Student: Which surface does this nanobody cover on its target, a muconolactone isomerase domain-containing protein from Tannerella?

Target: MTEYYLLECMIPDELPDKQFVESTKALLSFSRLMKCPCRQVQGENYWLVELPADQYAFCEAINAFEAFCPLYQIAHSLQYYPVETCPIRVK

Starting nanobody: QVQLQESGGGLVQPGGSLRLSCAASGSISDGNLLGWYRQAPGKQREPVAISITEELGRYAEPVKGRFTISRDNAQNKVYLQMNSLKPEDTAVYYCWLWDADDKDDSWGQGTQVTVSS

Co-folded model of the target and the binder:
Amino acid sequence: MTEYYLLECMIPDELPDKQFVESTKALLSFSRLMKCPCRQVQGENYWLVELPADQYAFCEAINAFEAFCPLYQIAHSLQYYPVETCPIRVK
Amino acid sequence: QVQLQESGGGLVQPGGSLRLSCAASGSISDGNLLGWYRQAPGKQREPVAISITEELGRYAEPVKGRFTISRDNAQNKVYLQMNSLKPEDTAVYYCWLWDADDKDDSWGQGTQVTVSS
Repeated sequence: MTEYYLLECMIPDELPDKQFVESTKALLSFSRLMKCPCRQVQGENYWLVELPADQYAFCEAINAFEAFCPLYQIAHSLQYYPVETCPIRVK
Repeated sequence: QVQLQESGGGLVQPGGSLRLSCAASGSISDGNLLGWYRQAPGKQREPVAISITEELGRYAEPVKGRFTISRDNAQNKVYLQMNSLKPEDTAVYYCWLWDADDKDDSWGQGTQVTVSS
């Protein structure tokens, strides 16, 4: 069975509006820089970042996002999904 | 370089409504954040309504429930429906676009909204 990892990112609603906009811009820009597609889940209050399948690229991406997210008050969590339950594969 | 052109501003009485429109010179896509900022005299420009996706917007607290942002990707336009207007909504309103690929902000020239008895 193939493991599937997504990085769940949330920008806190309580941030001042200017900071919220800056954090959103930063997340979208950084995900493009890392070539890790970022999309908002319809009807949900978080973003999903698709991580690379290659082991070395995966580790590089995770380390980069762990350093990046705190700079912009982005809460993040690495989530494991079996293919049959993955939010971006099942539905 | 995206060009933005606002329209729909004007003078209105308290409790009235206005609809601001913004035409973009280029295509609007998922790589764009769009929105409206405003600037009252002597204050900093502040976000009013941000279209994060076609289905999701974020609103500044003073305008929640009264203002609605929407966009028409086919026509390259974004709108701000402003209801139940108050004197404190008086400001110059700016259309704003941000492109994730270029990392550039684009601003309209601004349209004056005045809410006065």

Tutor: It covers a helical face from Asp17 to Arg32, plus neighbouring loops and the strand residues Gln40 and Trp47. Numbering runs sequentially along each chain, without an antibody scheme. Every structure and outcome here is a computed prediction, not a measurement.

Student: How well does the binder do with isoleucine in place of Leu33, serine in place of Arg58 and asparagine in place of Asp105?

Tutor: Probably far less well than before, by prediction. Leu33 lay against the target's Thr24 and Leu28, while Arg58 and Asp105 formed salt bridges with its Asp17 and Lys25. No reliable pose emerges, and this trial cannot apportion the blame.

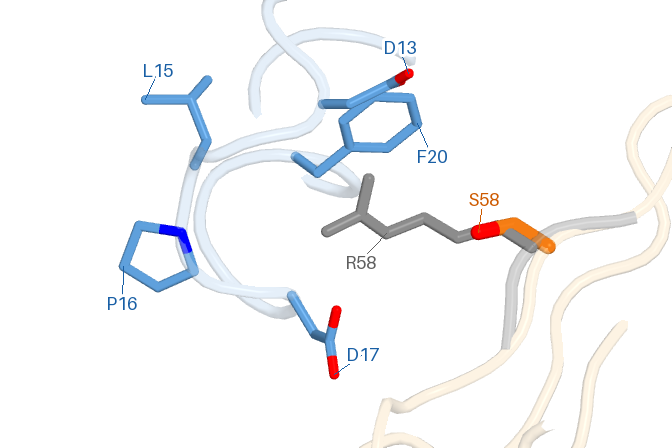
Serine in place of Arg58, overlaid on the earlier pose near Asp13, Leu15, Asp17 and Phe20, with the old side chain gray, the new orange and target residues blue. In every panel, a dashed line is a polar contact in that particular model; the text goes by what most predictions agree on, which may be fewer bonds.

Student: Up, down or flat: what does lysine in place of Trp98 do to binding?

Tutor: Down, by prediction. This CDR3 tryptophan rested on the target's Lys25 and Leu28, and the variant cannot be placed with confidence. Losing the broad ring probably costs packing.

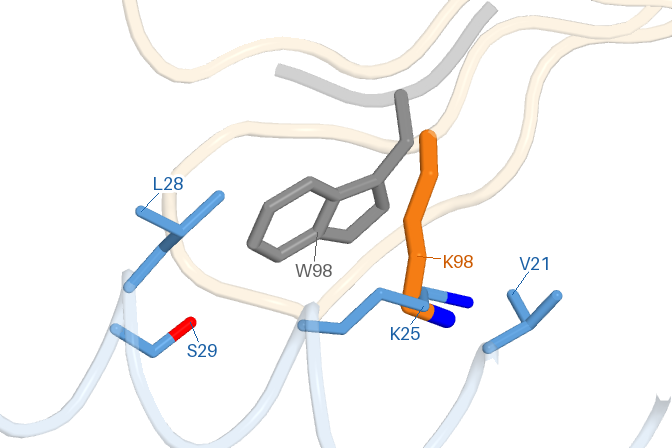
Lysine in place of Trp98, overlaid on the earlier pose near the target's Lys25 and Leu28.

Student: What is your estimate for alanine in place of Ile52, glutamate in place of Thr53 and leucine in place of Asp101?

Tutor: They preserve binding, by this estimate, and are not kept. In CDR2, Ala52 still meets the target's Trp47, and Glu53 hydrogen-bonds to the backbone of its Gln40, which threonine only grazed. Leu101 gives up a salt bridge to the target's Arg32, and the binder's Lys103 leaves the target's Ser29. Gains and losses may cancel.

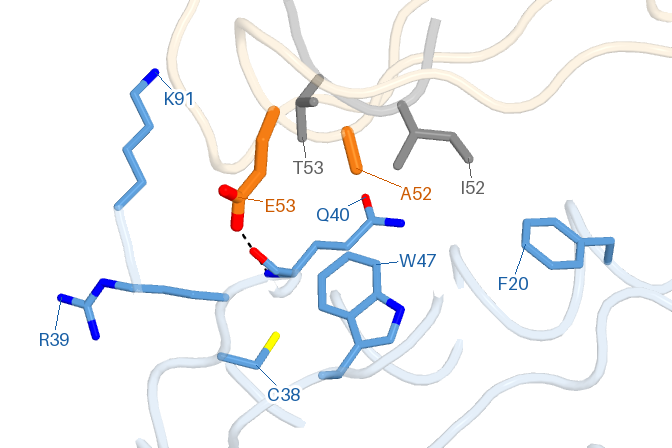
Glutamate in place of Thr53 and alanine in place of Ile52, near the target's Gln40 and Trp47.

Student: Is binding enhanced by serine in place of Gly31?

Tutor: Yes, enhanced in the prediction, and this becomes the best design so far. Both residues only brush the target's Arg32, so contacts don't explain it. Serine may make CDR1 less flexible.

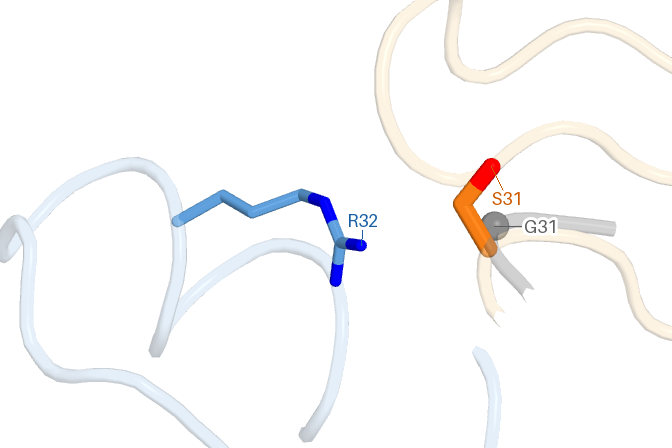
Serine in place of Gly31, near the target's Arg32.

Student: Would histidine in place of Trp98 make a stronger or weaker candidate?

Tutor: Much weaker, the prediction suggests, with no dependable pose. Histidine is aromatic but smaller and more polar, so it probably cannot cover the target's Lys25 and Leu28 as tryptophan does.

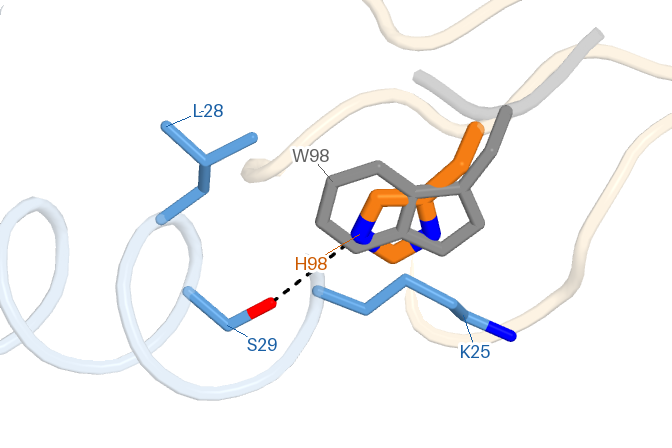
Histidine in place of Trp98, near the target's Lys25 and Leu28.

Student: How well does it bind with just asparagine in place of Asp105?

Tutor: It is expected to do far less well than the best design so far, and its placement becomes uncertain. Asparagine keeps the size but drops the charge, which points to the importance of CDR3's salt bridge with the target's Lys25. This substitution could alone account for the first trial.

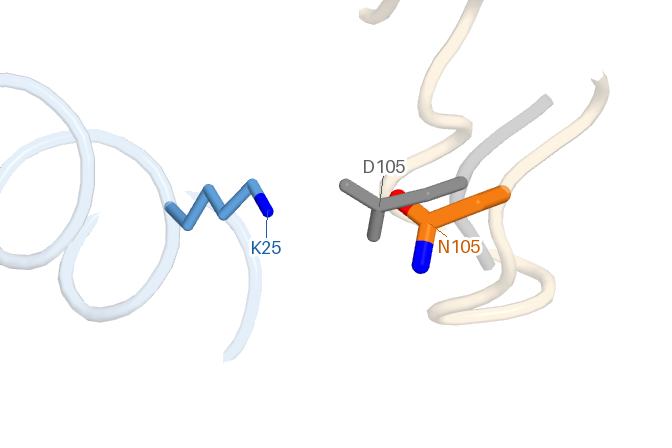
Asparagine in place of Asp105, near the target's Lys25.

Student: Up, down or flat for threonine in place of the binder's Ser29, histidine in place of Asn32 and threonine in place of Asp102?

Tutor: Up, by prediction, and all three are carried forward. None of these CDR1 and CDR3 positions steadily touches the target before or after. The benefit may lie in loop shape, and no single substitution can be credited.

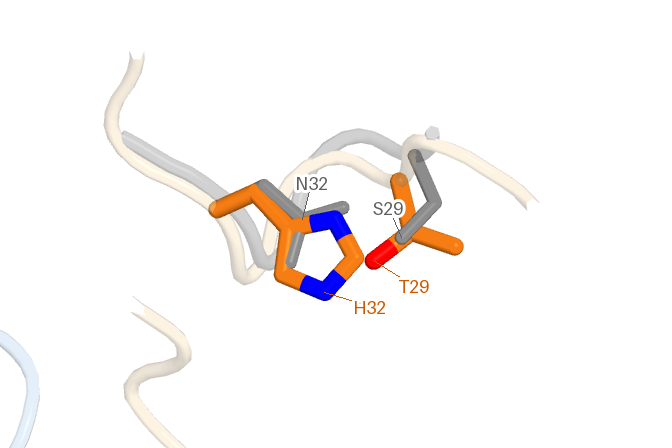
Threonine in place of Ser29 and histidine in place of Asn32 on the binder, with no target residue close enough to draw.

Student: Does glutamine in place of Trp98 strengthen, weaken or preserve binding?

Tutor: It weakens it greatly, by this estimate. The binder adopts a different pose, where Gln98 has no lasting target contact. Again, a large hydrophobic surface seems needed over the target's Lys25 and Leu28.

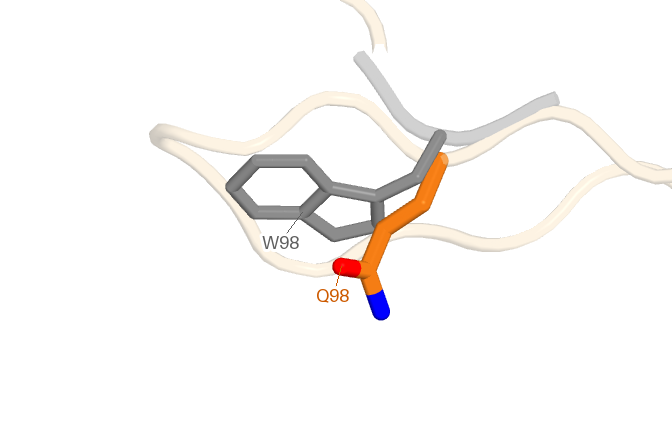
Glutamine in place of Trp98, with the old binder overlaid on the new pose and no target residue close enough to draw.

Student: Is binding enhanced by glutamine in place of Trp96?

Tutor: No, sharply diminished in the prediction. This CDR3 ring covered the target's Val21 and Lys25, whereas glutamine only skims Lys25. The binder's Leu33 trades the target's Leu28 for Lys25, and Ala100 and Asp101 gain some packing, but that apparently cannot replace the ring.

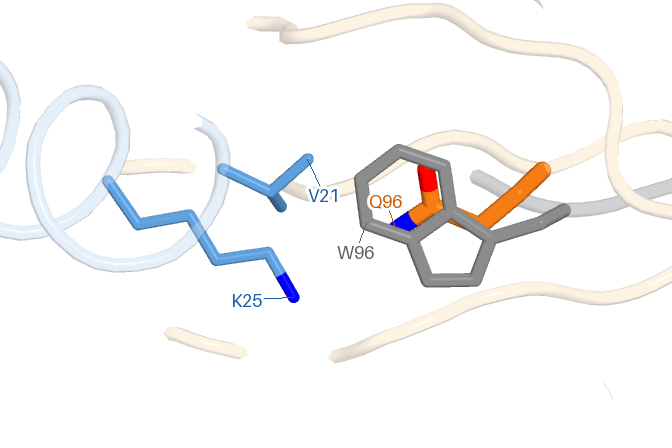
Glutamine in place of Trp96, near the target's Val21 and Lys25.

Student: Stronger or weaker with alanine in place of Gly57?

Tutor: Stronger, it seems from the prediction, making this the best design so far. Neither residue holds a target contact. Alanine might steady CDR2 between Leu56 and Arg58, which both do.

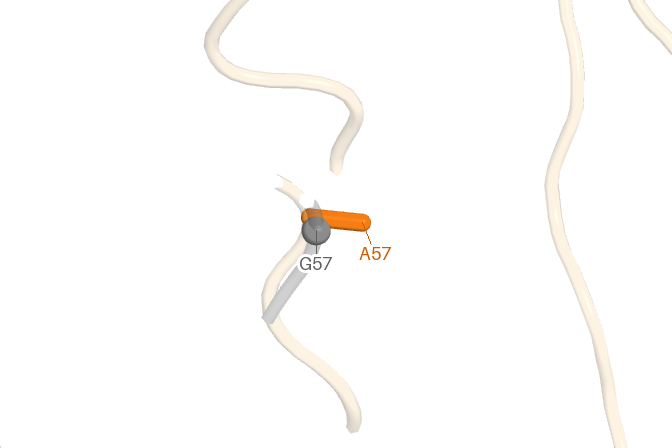
Alanine in place of Gly57, with no target residue close enough to draw.

Student: How does it fare with proline in place of the binder's Ser31, histidine in place of Ile50 and tyrosine in place of Leu56?

Tutor: It is predicted to bind less well than before. Pro31 grazes the target's Leu28 as well as Arg32. His50 stays on the target's Val21 and adds a hydrogen bond to Asp17. Tyr56 exchanges the target's Gln40 for Phe20, Asn45 and a hydrogen bond to Asp13. However, the binder's framework residues Gln44 and Pro47 lose their hold on Lys18, and Pro47 also leaves Asp17, which may outweigh the gains.

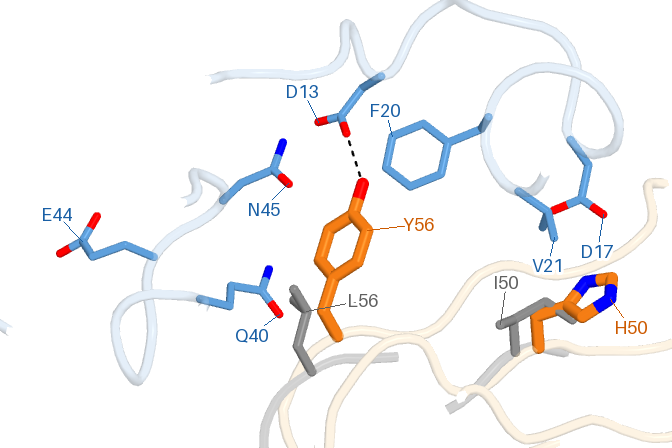
Tyrosine in place of Leu56 and histidine in place of Ile50, near the target's Asp13, Asp17, Phe20, Val21 and Asn45.

Student: Up, down or flat for leucine in place of Asp101 alone?

Tutor: Far down, by prediction. Leucine lies against the target's Arg32 but cannot pair with its charge. The same substitution was tolerated in the third trial, so its companions there, or the different starting point, may have offset the lost salt bridge.

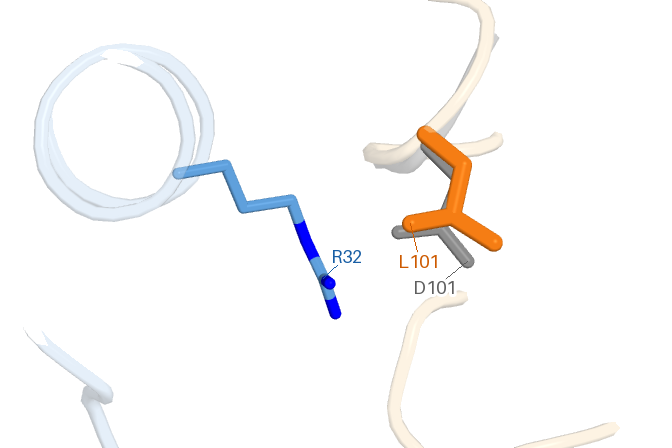
Leucine in place of Asp101, near the target's Arg32.

Student: What is your estimate for methionine in place of Ala100?

Tutor: It weakens binding greatly, by this estimate. Alanine sat against the target's Arg32, and methionine reaches Leu28 too. The extra contact doesn't explain the drop, though a long side chain may crowd this part of CDR3.

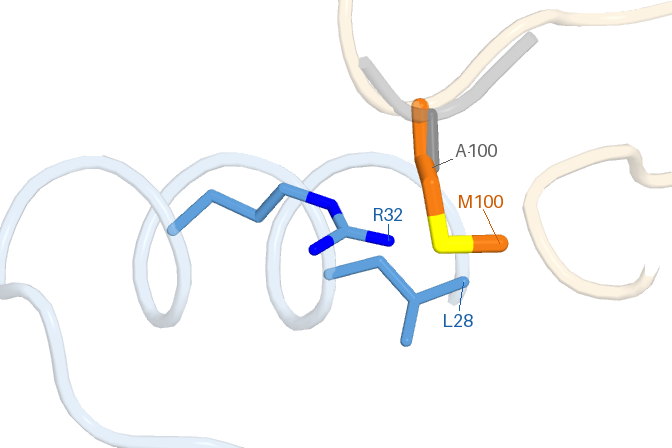
Methionine in place of Ala100, near the target's Leu28 and Arg32.

Student: Is binding enhanced by tyrosine in place of Leu56, glutamate in place of Trp98 and tyrosine in place of Lys103?

Tutor: No, predicted binding is greatly diminished, with no trustworthy pose. The original residues touched the target's Gln40, Lys25, Leu28 and Ser29. Earlier trials make the loss of Trp98 a suspect, but its share is not isolated here.

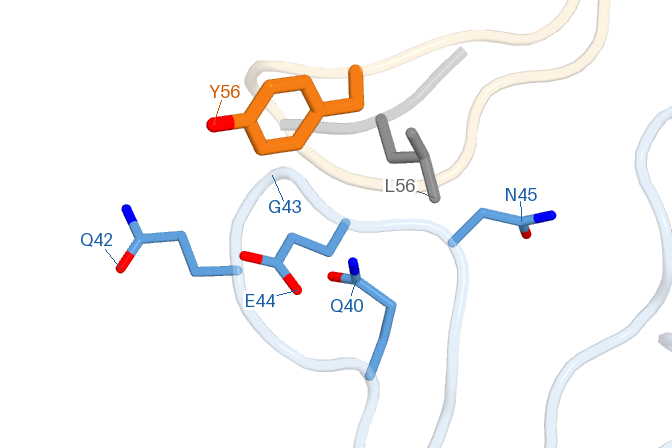
Tyrosine in place of Leu56, overlaid on the earlier pose near the target's Gln40, Gln42 and Asn45.

Student: Would asparagine in place of Arg58 be stronger or weaker?

Tutor: Far weaker, the prediction suggests, and no pose is convincing. Arginine paired with the target's Asp17, lay against Phe20 and hydrogen-bonded to the backbone of Asp13 and Leu15. Short, neutral asparagine probably cannot do all these jobs.

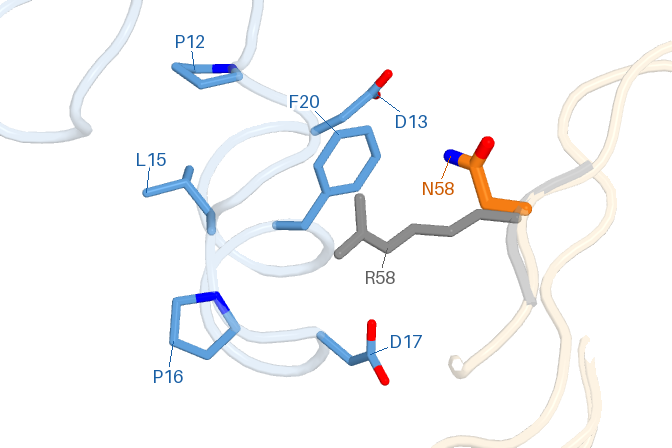
Asparagine in place of Arg58, overlaid on the earlier pose near the target's Asp13, Leu15, Asp17 and Phe20.

Student: How well does it bind with lysine in place of Ala100?

Tutor: Probably far less well, as modelled, and it finds no reliable placement. Like methionine, lysine may be too long for the spot beside the target's Arg32, and its positive charge could add repulsion.

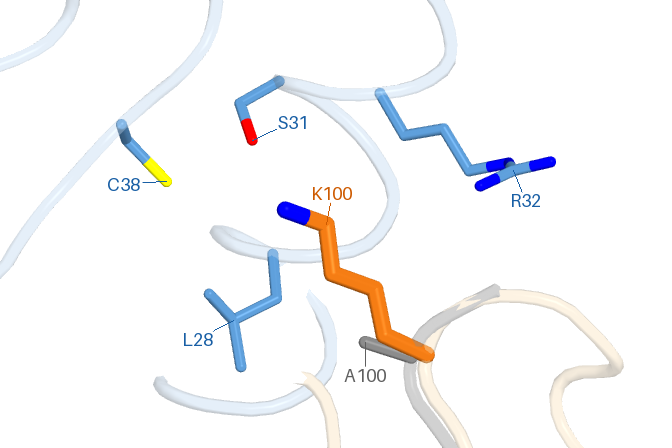
Lysine in place of Ala100, near the target's Leu28 and Arg32.

Student: Up, down or flat for leucine in place of Arg58, serine in place of Lys103 and glutamate in place of Asp105?

Tutor: Steeply down, by prediction. The pose moves, taking Leu58 from arginine's site at the target's Asp17 to its Ser29, Phe30 and Leu33. Glu105 pairs with the target's Arg32 instead of Lys25, Ser103 has no steady partner, and framework contacts with Asp17 and Lys18 are lost. The original charge pairs may help fix the binder's position.

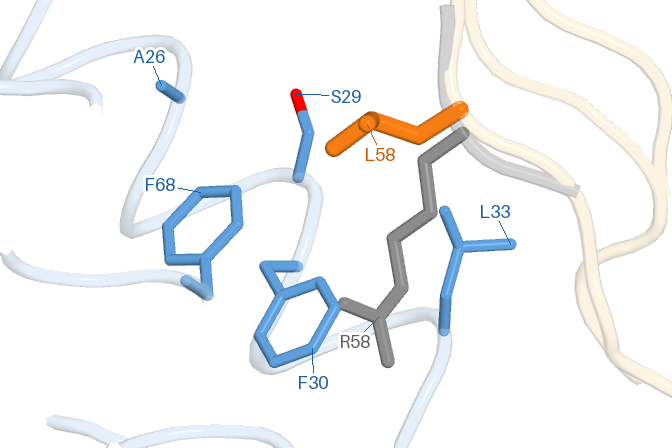
Leucine in place of Arg58, with the old binder overlaid on the new pose, near the target's Ser29, Phe30 and Leu33.

Student: Does glutamine in place of Asp101 strengthen, weaken or preserve binding?

Tutor: It weakens it greatly, by this estimate, leaving the pose uncertain. Glutamine can hydrogen-bond but, like leucine, offers no negative charge to the target's Arg32, which probably matters in this design.

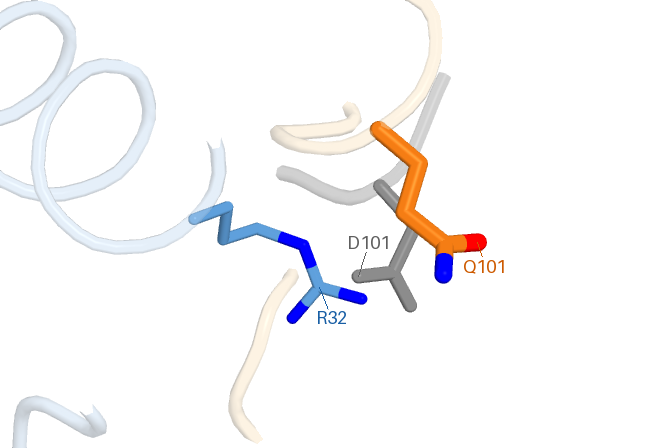
Glutamine in place of Asp101, near the target's Arg32.

Student: Which design comes out best overall?

Tutor: The one from the tenth trial, carrying Thr29, Ser31, His32, Ala57 and Thr102. It is predicted to bind far better than the start, with moderate confidence in its interface.

Final nanobody: QVQLQESGGGLVQPGGSLRLSCAASGSITDSHLLGWYRQAPGKQREPVAISITEELARYAEPVKGRFTISRDNAQNKVYLQMNSLKPEDTAVYYCWLWDADTKDDSWGQGTQVTVSS

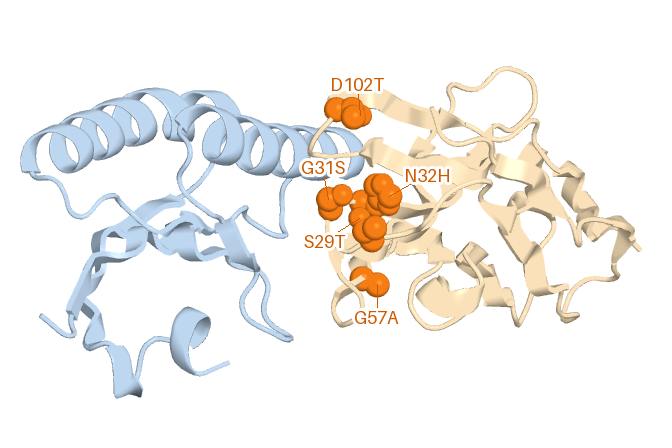
The final complex, with the target pale blue, the binder pale orange and side chains that differ from the start as orange spheres.

Student: So what does this target want from a binder?

Tutor: The predictions favor large aromatic rings at binder positions 96 and 98, covering the target's Val21, Lys25 and Leu28. Around them, they favor complementary charges: Arg58 for the target's Asp17 and nearby backbone, Asp105 for its Lys25, and Asp101 for its Arg32. Position 100 does best small, and the framework contacts with the target's Asp17 and Lys18 look worth preserving.

They disfavor replacing either tryptophan with a smaller polar residue, neutralizing those charges or lengthening Ala100. All the predicted gains come from loop positions with little or no target contact, so the favored approach is to keep the contacting side chains and vary their neighbours.